# Fitting a nanobody around an arginine on a PqqD family protein

An arginine projects from a helix in the middle of this site, a positive charge with acidic residues on either side and leucines nearby. The target is a PqqD family protein from an Acidimicrobiia bacterium, possibly just one domain of it.

Target sequence: MTKVGPTAEHLIETEVGGDISLYDPTSERVVVLNATASDIWRLCDGEQTLDEVIDLIAKAYDQRPDEIRPHVTTTIEQFREEGFLVS

Starting nanobody: EVQLVESGGGVVQPGGSLRLSCVASRITFSTYYAAWYRQTPGNQRDWLATILGEGRAVYADSVKGRFTVSRDNAKNTVYLQMNSLRPEDTALYYCRDSKGRYWGQGTLVTVSS

Computed backbone of the complex, before any changes:
């Protein structure tokens, strides 16, 4: 199965109150991730499949995997569209 | 280079408790997840627990209620508090972070009467 990530090396990451902010110096954009997007981002390490990420997030937020699959999938697709993930 | 060093293993009687520590060099746990695994001879590593942001923790069913993962960012350390230990908890225990992508030597826990 296709692994999610790793995250792009050019991004500058900071954490405030558990939420991750991403600075992309090539576009000079700042993207602030909410709590769930920050946890999804943490799991985009190039070693876990989408299903594994969904399962971990579901457990972390006390949800069924099928309930949160659309949100996790959409978030990862958005990361890819922004060029934030290597794969 | 990133190194993870596990410690706190030992020999304990059934029903006992141990606290394992994992100290990272060259990275800070605060922006990444950390996870605990264990391995018995001849078997694959079993996932036990993961800690995410704001102390959000996820546990394997086999240890839920007995094990607690926590983090001390000031010490760059992740802990695994193991309570109500059973003989089947005997294993080498490893920690992992999302950026390290490697395994240390682990810390041995033996639960024996």
């Amino acid at each position: 199965m296709t692994k999610v990530g790793p995250t792009a090396e050019h991004l500058i990451e900071t954490e405030v109150g558990g939420d991750i902010s991403l600075y992309d110096p090539t576009s000079e954009r700042v993207v602030v991730l909410n709590a769930t997007a920050s946890d999804i981002w943490r799991l985009c390490d190039g070693e876990q499949t989408l299903d594994e990420v969904i399962d971990l997030i579901a457990k972390a937020y006390d949800q069924r995997p099928d309930e949160i699959r659309p949100h996790v999938t959409t978030t990862i697709e958005q990361f890819r569209e922004e060029g934030f993930l290597v794969s | 280079e990133v190194q993870l060093v596990e410690s706190g293993g030992g020999v304990v009687q059934p029903g006992g408790s141990l606290r394992l520590s994992c100290v990272a060099s060259r990275i800070t746990f605060s922006t990444y997840y950390a996870a605990w695994y264990r391995q018995t001879p001849g078997n694959q590593r079993d996932w036990l627990a993961t800690i995410l942001g704001e102390g959000r923790a996820v546990y394997a069913d086999s240890v839920k209620g007995r094990f607690t993962v926590s983090r001390d960012n000031a010490k760059n350390t992740v802990y695994l508090q193991m309570n109500s230990l059973r003989p089947e908890d005997t294993a080498l225990y490893y920690c992992r972070d999302s950026k390290g992508r490697y395994w240390g030597q682990g810390t041995l826990v033996t639960v024996s009467s």

All structures here are computed, and every effect comes from a model's assessment of the interface, with nothing measured. Residues are numbered sequentially along each chain, without an antibody numbering scheme.

That arginine is the target's R42. At the start, the binder's Y33 lies against it, while the binder's L52 and R56 meet the target's D39 on the same helix. Each variant edits the binder and is compared with the baseline, the best design so far.

## 1. What do S30H, V58W and K99D do together?

Predicted affinity decreases sharply, and the model cannot place the binder reliably. In the baseline, S30 in CDR1 grazes the target's E15 and R42, V58 in CDR2 rests against target K59 and A60, and K99 in CDR3 hydrogen-bonds to target T7. Added bulk or the reversed charge could be responsible.

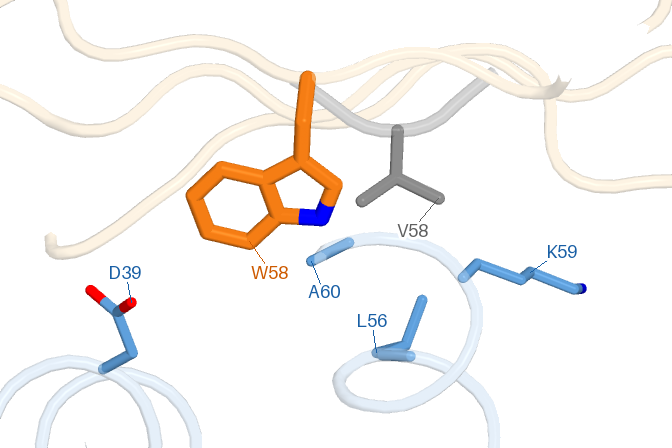
V58W near target D39, L56, K59 and A60, with the old side chain gray, the new one orange and target residues blue. Dashes in these pictures mark polar contacts in a single prediction; only those that persist from model to model count as bonds in the text.

## 2. How does the binder take Y33D, R56Y and S98G?

Predicted affinity falls steeply, with no dependable pose. The edits remove Y33's ring from the target's R42 and L43, R56's salt bridge to target D39, and S98's light touch on target R42 and D45. Their separate costs are unknown.

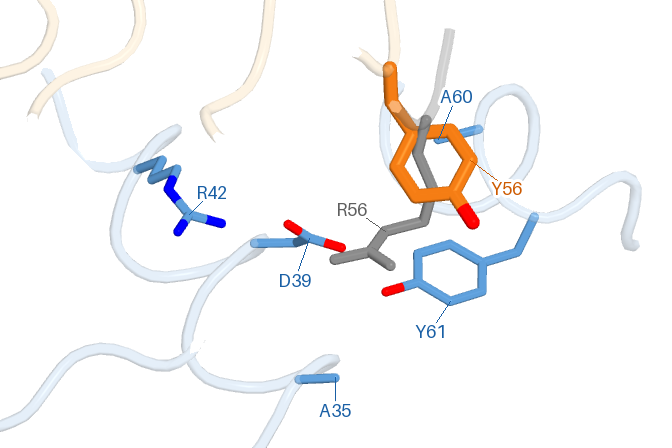
R56Y with target A35, D39, R42, A60 and Y61.

## 3. What does G100T do in CDR3?

Predicted affinity increases, and this variant becomes the baseline. Neither residue makes steady contact with the target. Elsewhere, the binder's T31 gains the target's E13 and I20, while its Y33 loses a hydrogen bond to target Q48. Threonine may restrict the loop's flexibility, but the contacts offer no direct explanation.

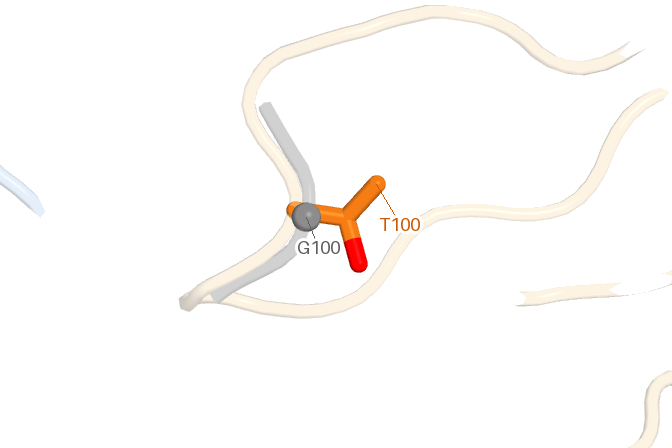
G100T, with no target residue close enough to draw.

## 4. What follows from S30Y, R56M and S98R?

The combination decreases predicted affinity and shifts the pose. Y30 gives up serine's hydrogen bonds to the target's E15 and R42. M56 still touches target Y61 but cannot form a salt bridge with D39. R98 reaches the target's R42 backbone, C44 and D45, apparently too little to compensate.

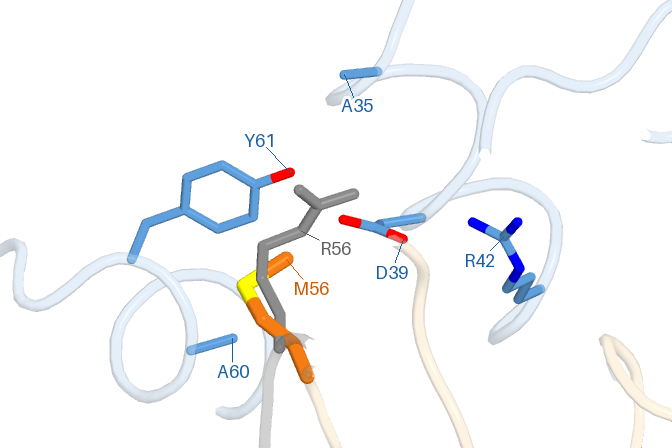
R56M with target A35, D39, R42, A60 and Y61.

## 5. What happens with E54G in CDR2?

A large decrease in predicted affinity follows. E54 lies against the target's G18 and hydrogen-bonds to its backbone, whereas glycine only brushes target D39 and R42. The binder moves, and its T31 loses several neighbors. A lost anchor or a floppier loop could explain this.

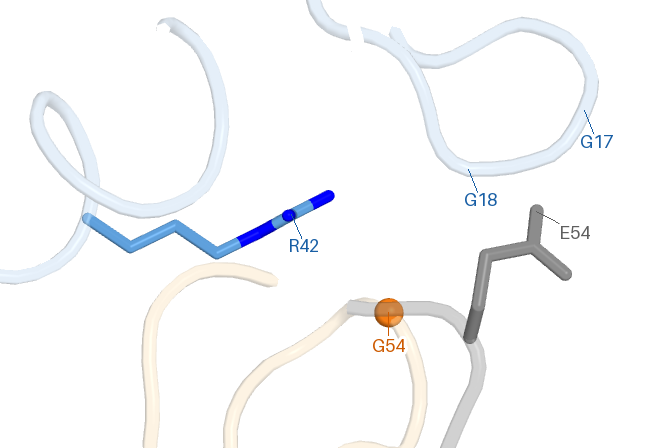
E54G beside target G17, G18 and R42.

## 6. How does L52M compare?

Predicted affinity drops a long way. Leucine in CDR2 covers the target's D39 and L43, but methionine keeps only D39 as the pose shifts. Both are hydrophobic, so the branched shape of leucine probably matters against this helix.

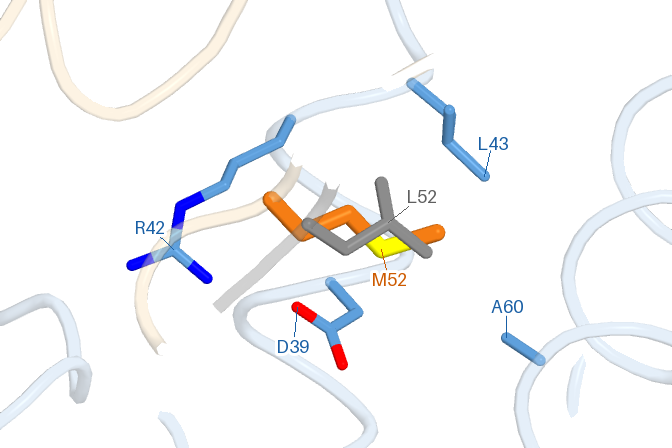
L52M with target D39, R42, L43 and A60.

## 7. Does one hydroxyl matter in Y32F?

It does: predicted affinity increases, and the edit is carried forward. Y32 in CDR1 only skims the target's E13 and R42, and F32 has no steady contact. The binder settles differently, with its Y33 trading a hydrogen bond to target D45 for one to E13, and its framework Y37 reaching target D45 and E47. The benefit seems to come from this repositioning.

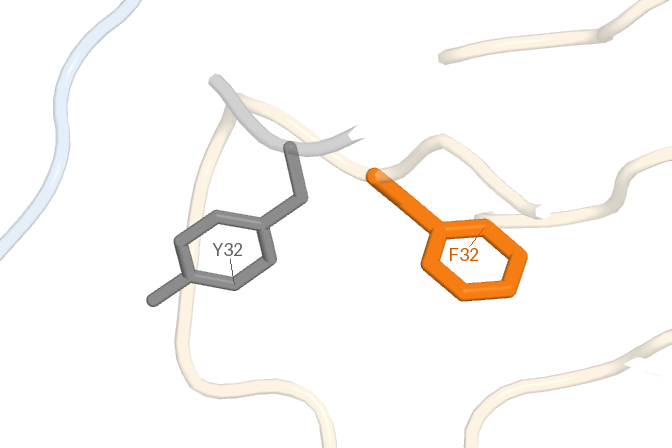
Y32F, with the old binder laid onto the new pose and no target residue close enough to draw.

## 8. Where do F29Y, Y33Q and Y59E lead?

They lead to lower predicted affinity. Q33 still lies against the target's R42 but lacks tyrosine's hydrogen bond to E13. Binder position 29 stays off the interface, and position 59 keeps its backbone hydrogen bond to target K59. The visible loss is at 33, though any of the edits could contribute.

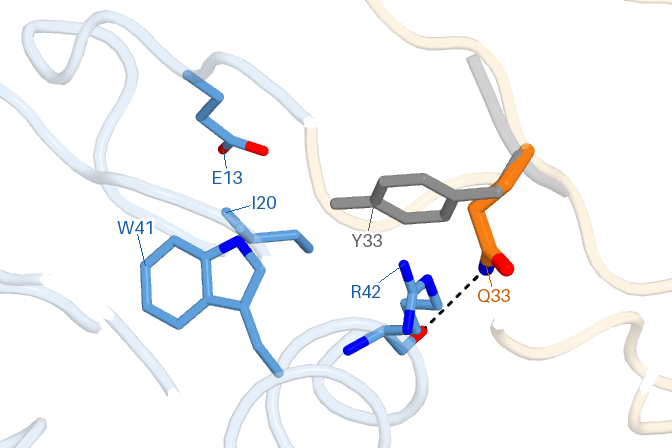
Y33Q with target E13, I20, W41 and R42.

## 9. What does R56W do on its own?

Predicted affinity decreases greatly. Tryptophan lies against the target's A60 and Y61, but arginine's salt bridge to D39 and hydrogen bond to Y61 are gone. This suggests that the spot needs a charged hydrogen-bond donor, and that a large ring is no substitute.

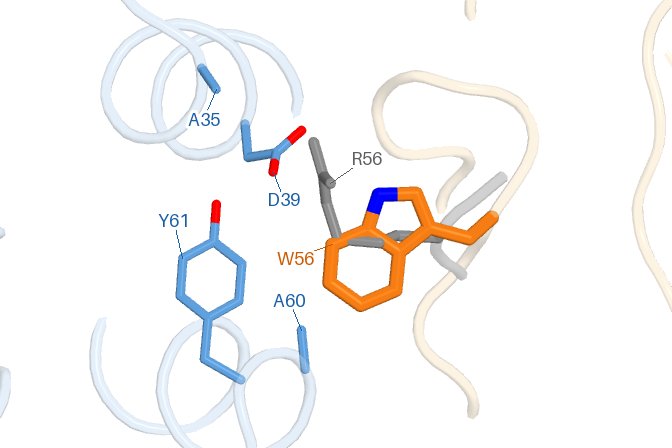
R56W with target A35, D39, A60 and Y61.

## 10. What is the effect of K99T?

Predicted affinity is about the same, so the baseline stands. Lysine hydrogen-bonds to the target's T7 and the backbone of A8, and forms a salt bridge with E13. Threonine hardly reaches T7 or E13. Exposed polar contacts compete with water, which may be why losing these costs so little.

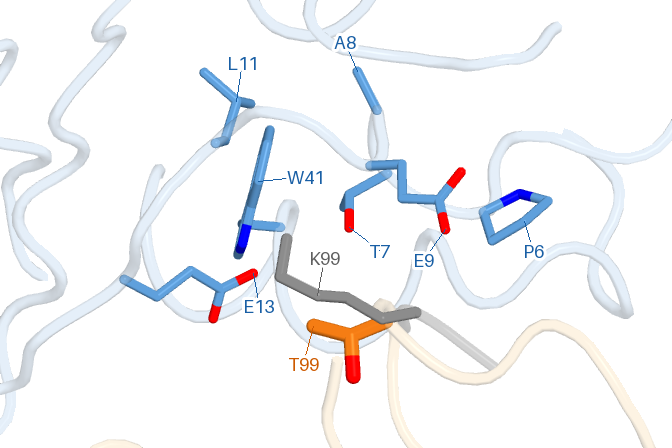
K99T with target T7, A8, E9 and E13.

## 11. How do T28K, F29S and S98T fare?

Together they increase predicted affinity and form the new baseline. T98 keeps serine's hydrogen bonds to the target's T7 and adds contact with R42 and C44, plausibly through its extra methyl group. In CDR1, K28 and S29 come faintly into contact near target E13, while the binder's Y33 switches from target E13 to E15. No single edit can take the credit.

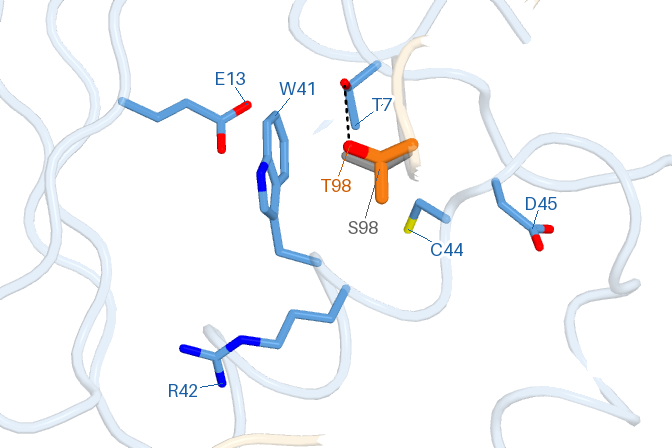
S98T with target T7, E13, W41, R42, C44 and D45.

## 12. What comes of R96L at the base of CDR3?

Predicted affinity decreases. Leucine still touches the target's D45 and E47, but loses arginine's salt bridge to E47 and hydrogen bond to the D45 backbone. This acidic loop appears to prefer a positive partner to a greasy one.

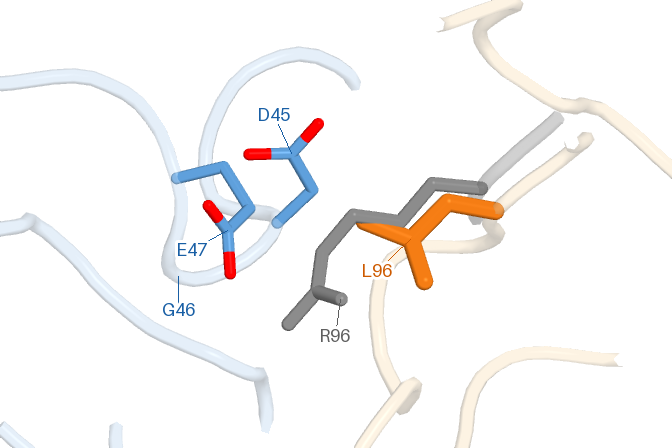
R96L beside target D45, G46 and E47.

## 13. Does S29N make a difference?

Predicted affinity hardly moves, and S29 stays. Asparagine makes fuller contact with the target's E13, but no hydrogen bond appears.

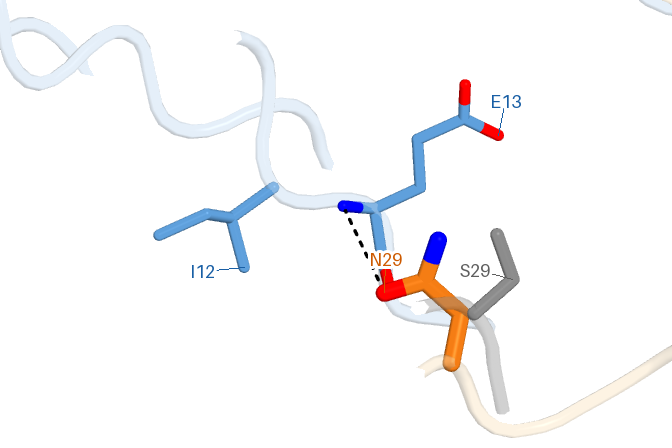
S29N near target I12 and E13.

## 14. What about S29D?

This leaves predicted affinity essentially unchanged, and serine is kept. Aspartate only grazes the target's E13, perhaps too loosely for the like charges to matter.

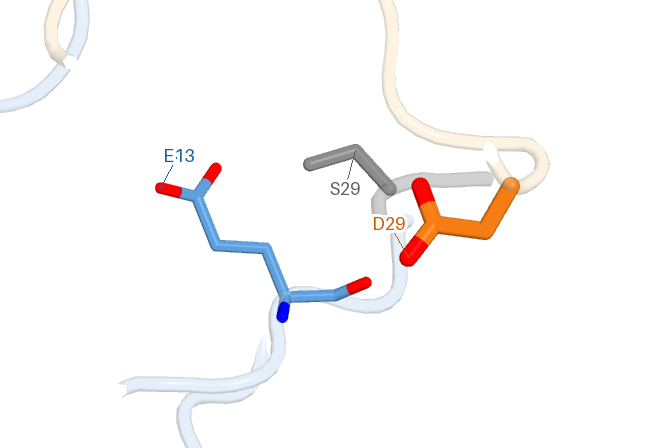
S29D near target E13.

## 15. What do R56P, R96Y and K99M do in combination?

The decrease in predicted affinity is large, and the pose becomes uncertain. The edits remove the positive partners of the target's D39, E47 and E13, and proline also constrains the CDR2 backbone. The earlier single edits point to the arginines as the likelier cause.

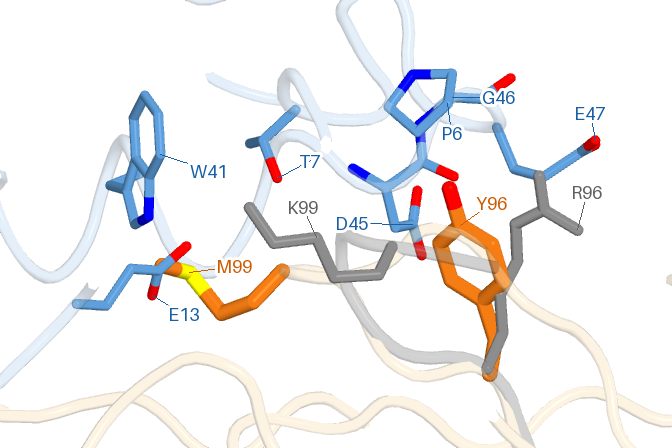
K99M and R96Y laid onto the earlier design's pose, with target T7, E13, D45 and E47.

## 16. How does L52G turn out?

Predicted affinity plunges, and the model finds no convincing placement. Leucine now spans the target's D39, R42 and L43, and glycine has no side chain to cover them. As with methionine, the likely problem is a poorer fit to the helix.

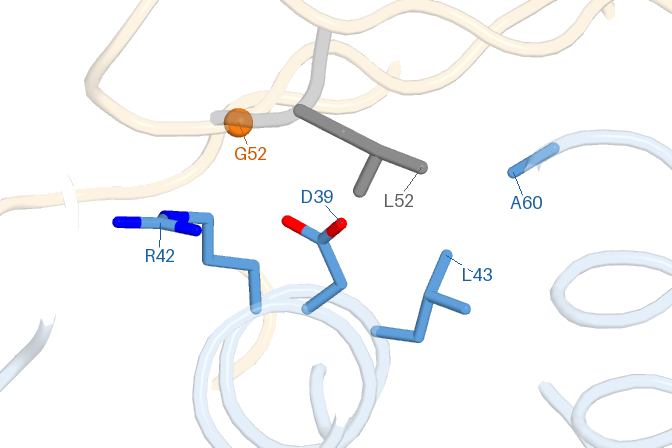
L52G laid onto the earlier design's pose, with target D39, R42, L43 and A60.

## 17. What does Y33N change?

Predicted affinity stays about level, and tyrosine is retained. Asparagine keeps contact with the target's R42 but loses the hydrogen bonds to E15 and R42. A new salt bridge from the binder's R71 to target E15 may compensate. The ring seems dispensable in this pose, which cautions against blaming position 33 for the earlier combinations.

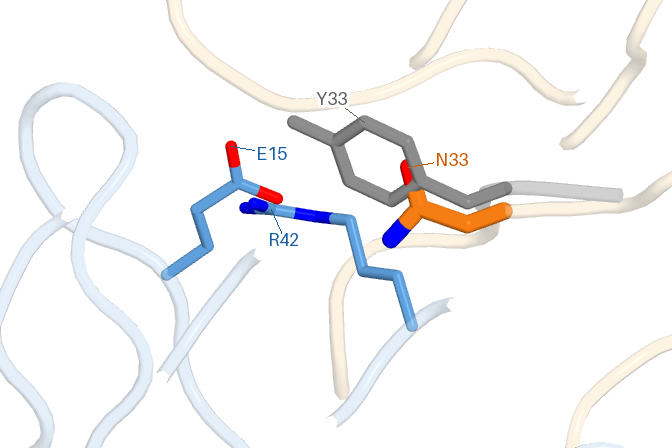
Y33N with target E15 and R42.

## 18. Does K28R shift anything?

There is no real change in predicted affinity, so the edit is not kept. Both side chains are positive, and neither does more than brush the target's strand around E13.

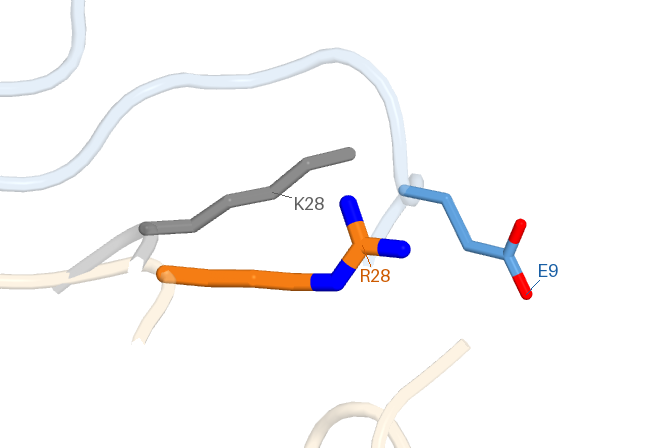
K28R with target E9.

## What does this target want from a binder?

The best design is variant 11, carrying T28K, F29S, Y32F, S98T and G100T. Its predicted affinity is far above that of the start, and its interface is modelled with confidence.

Final sequence: EVQLVESGGGVVQPGGSLRLSCVASRIKSSTFYAAWYRQTPGNQRDWLATILGEGRAVYADSVKGRFTVSRDNAKNTVYLQMNSLRPEDTALYYCRDTKTRYWGQGTLVTVSS

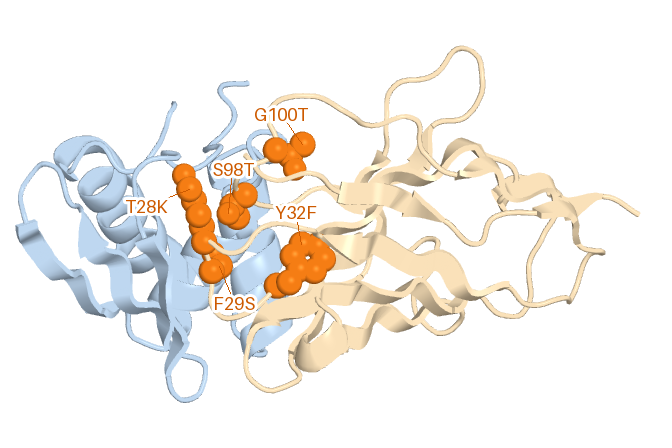
The final complex, with the target pale blue, the binder pale orange and the side chains that differ from the start as orange spheres.

The predictions favor a branched hydrophobic side chain at binder position 52, where leucine covers the target's D39, R42 and L43. They also favor arginines on either side: R56 for target D39 and Y61, and R96 for the acidic loop at target D45 and E47.

Around this core, the binder's small polar T98 hydrogen-bonds to target T7, its S30 and T31 to target E15, and its framework Y37 to target D45 and Q48. The binder's W47 and V58 supply hydrophobic contact with target L56. F32 and T100 are favored without steady contacts of their own, while positions 28, 29, 33 and 99 tolerate the single polar swaps tried.

The predictions argue against trading either arginine for a hydrophobic residue, or leucine 52 for methionine or glycine. They also disfavor glycine at binder position 54, although E54's contact with the target does not persist in the final pose.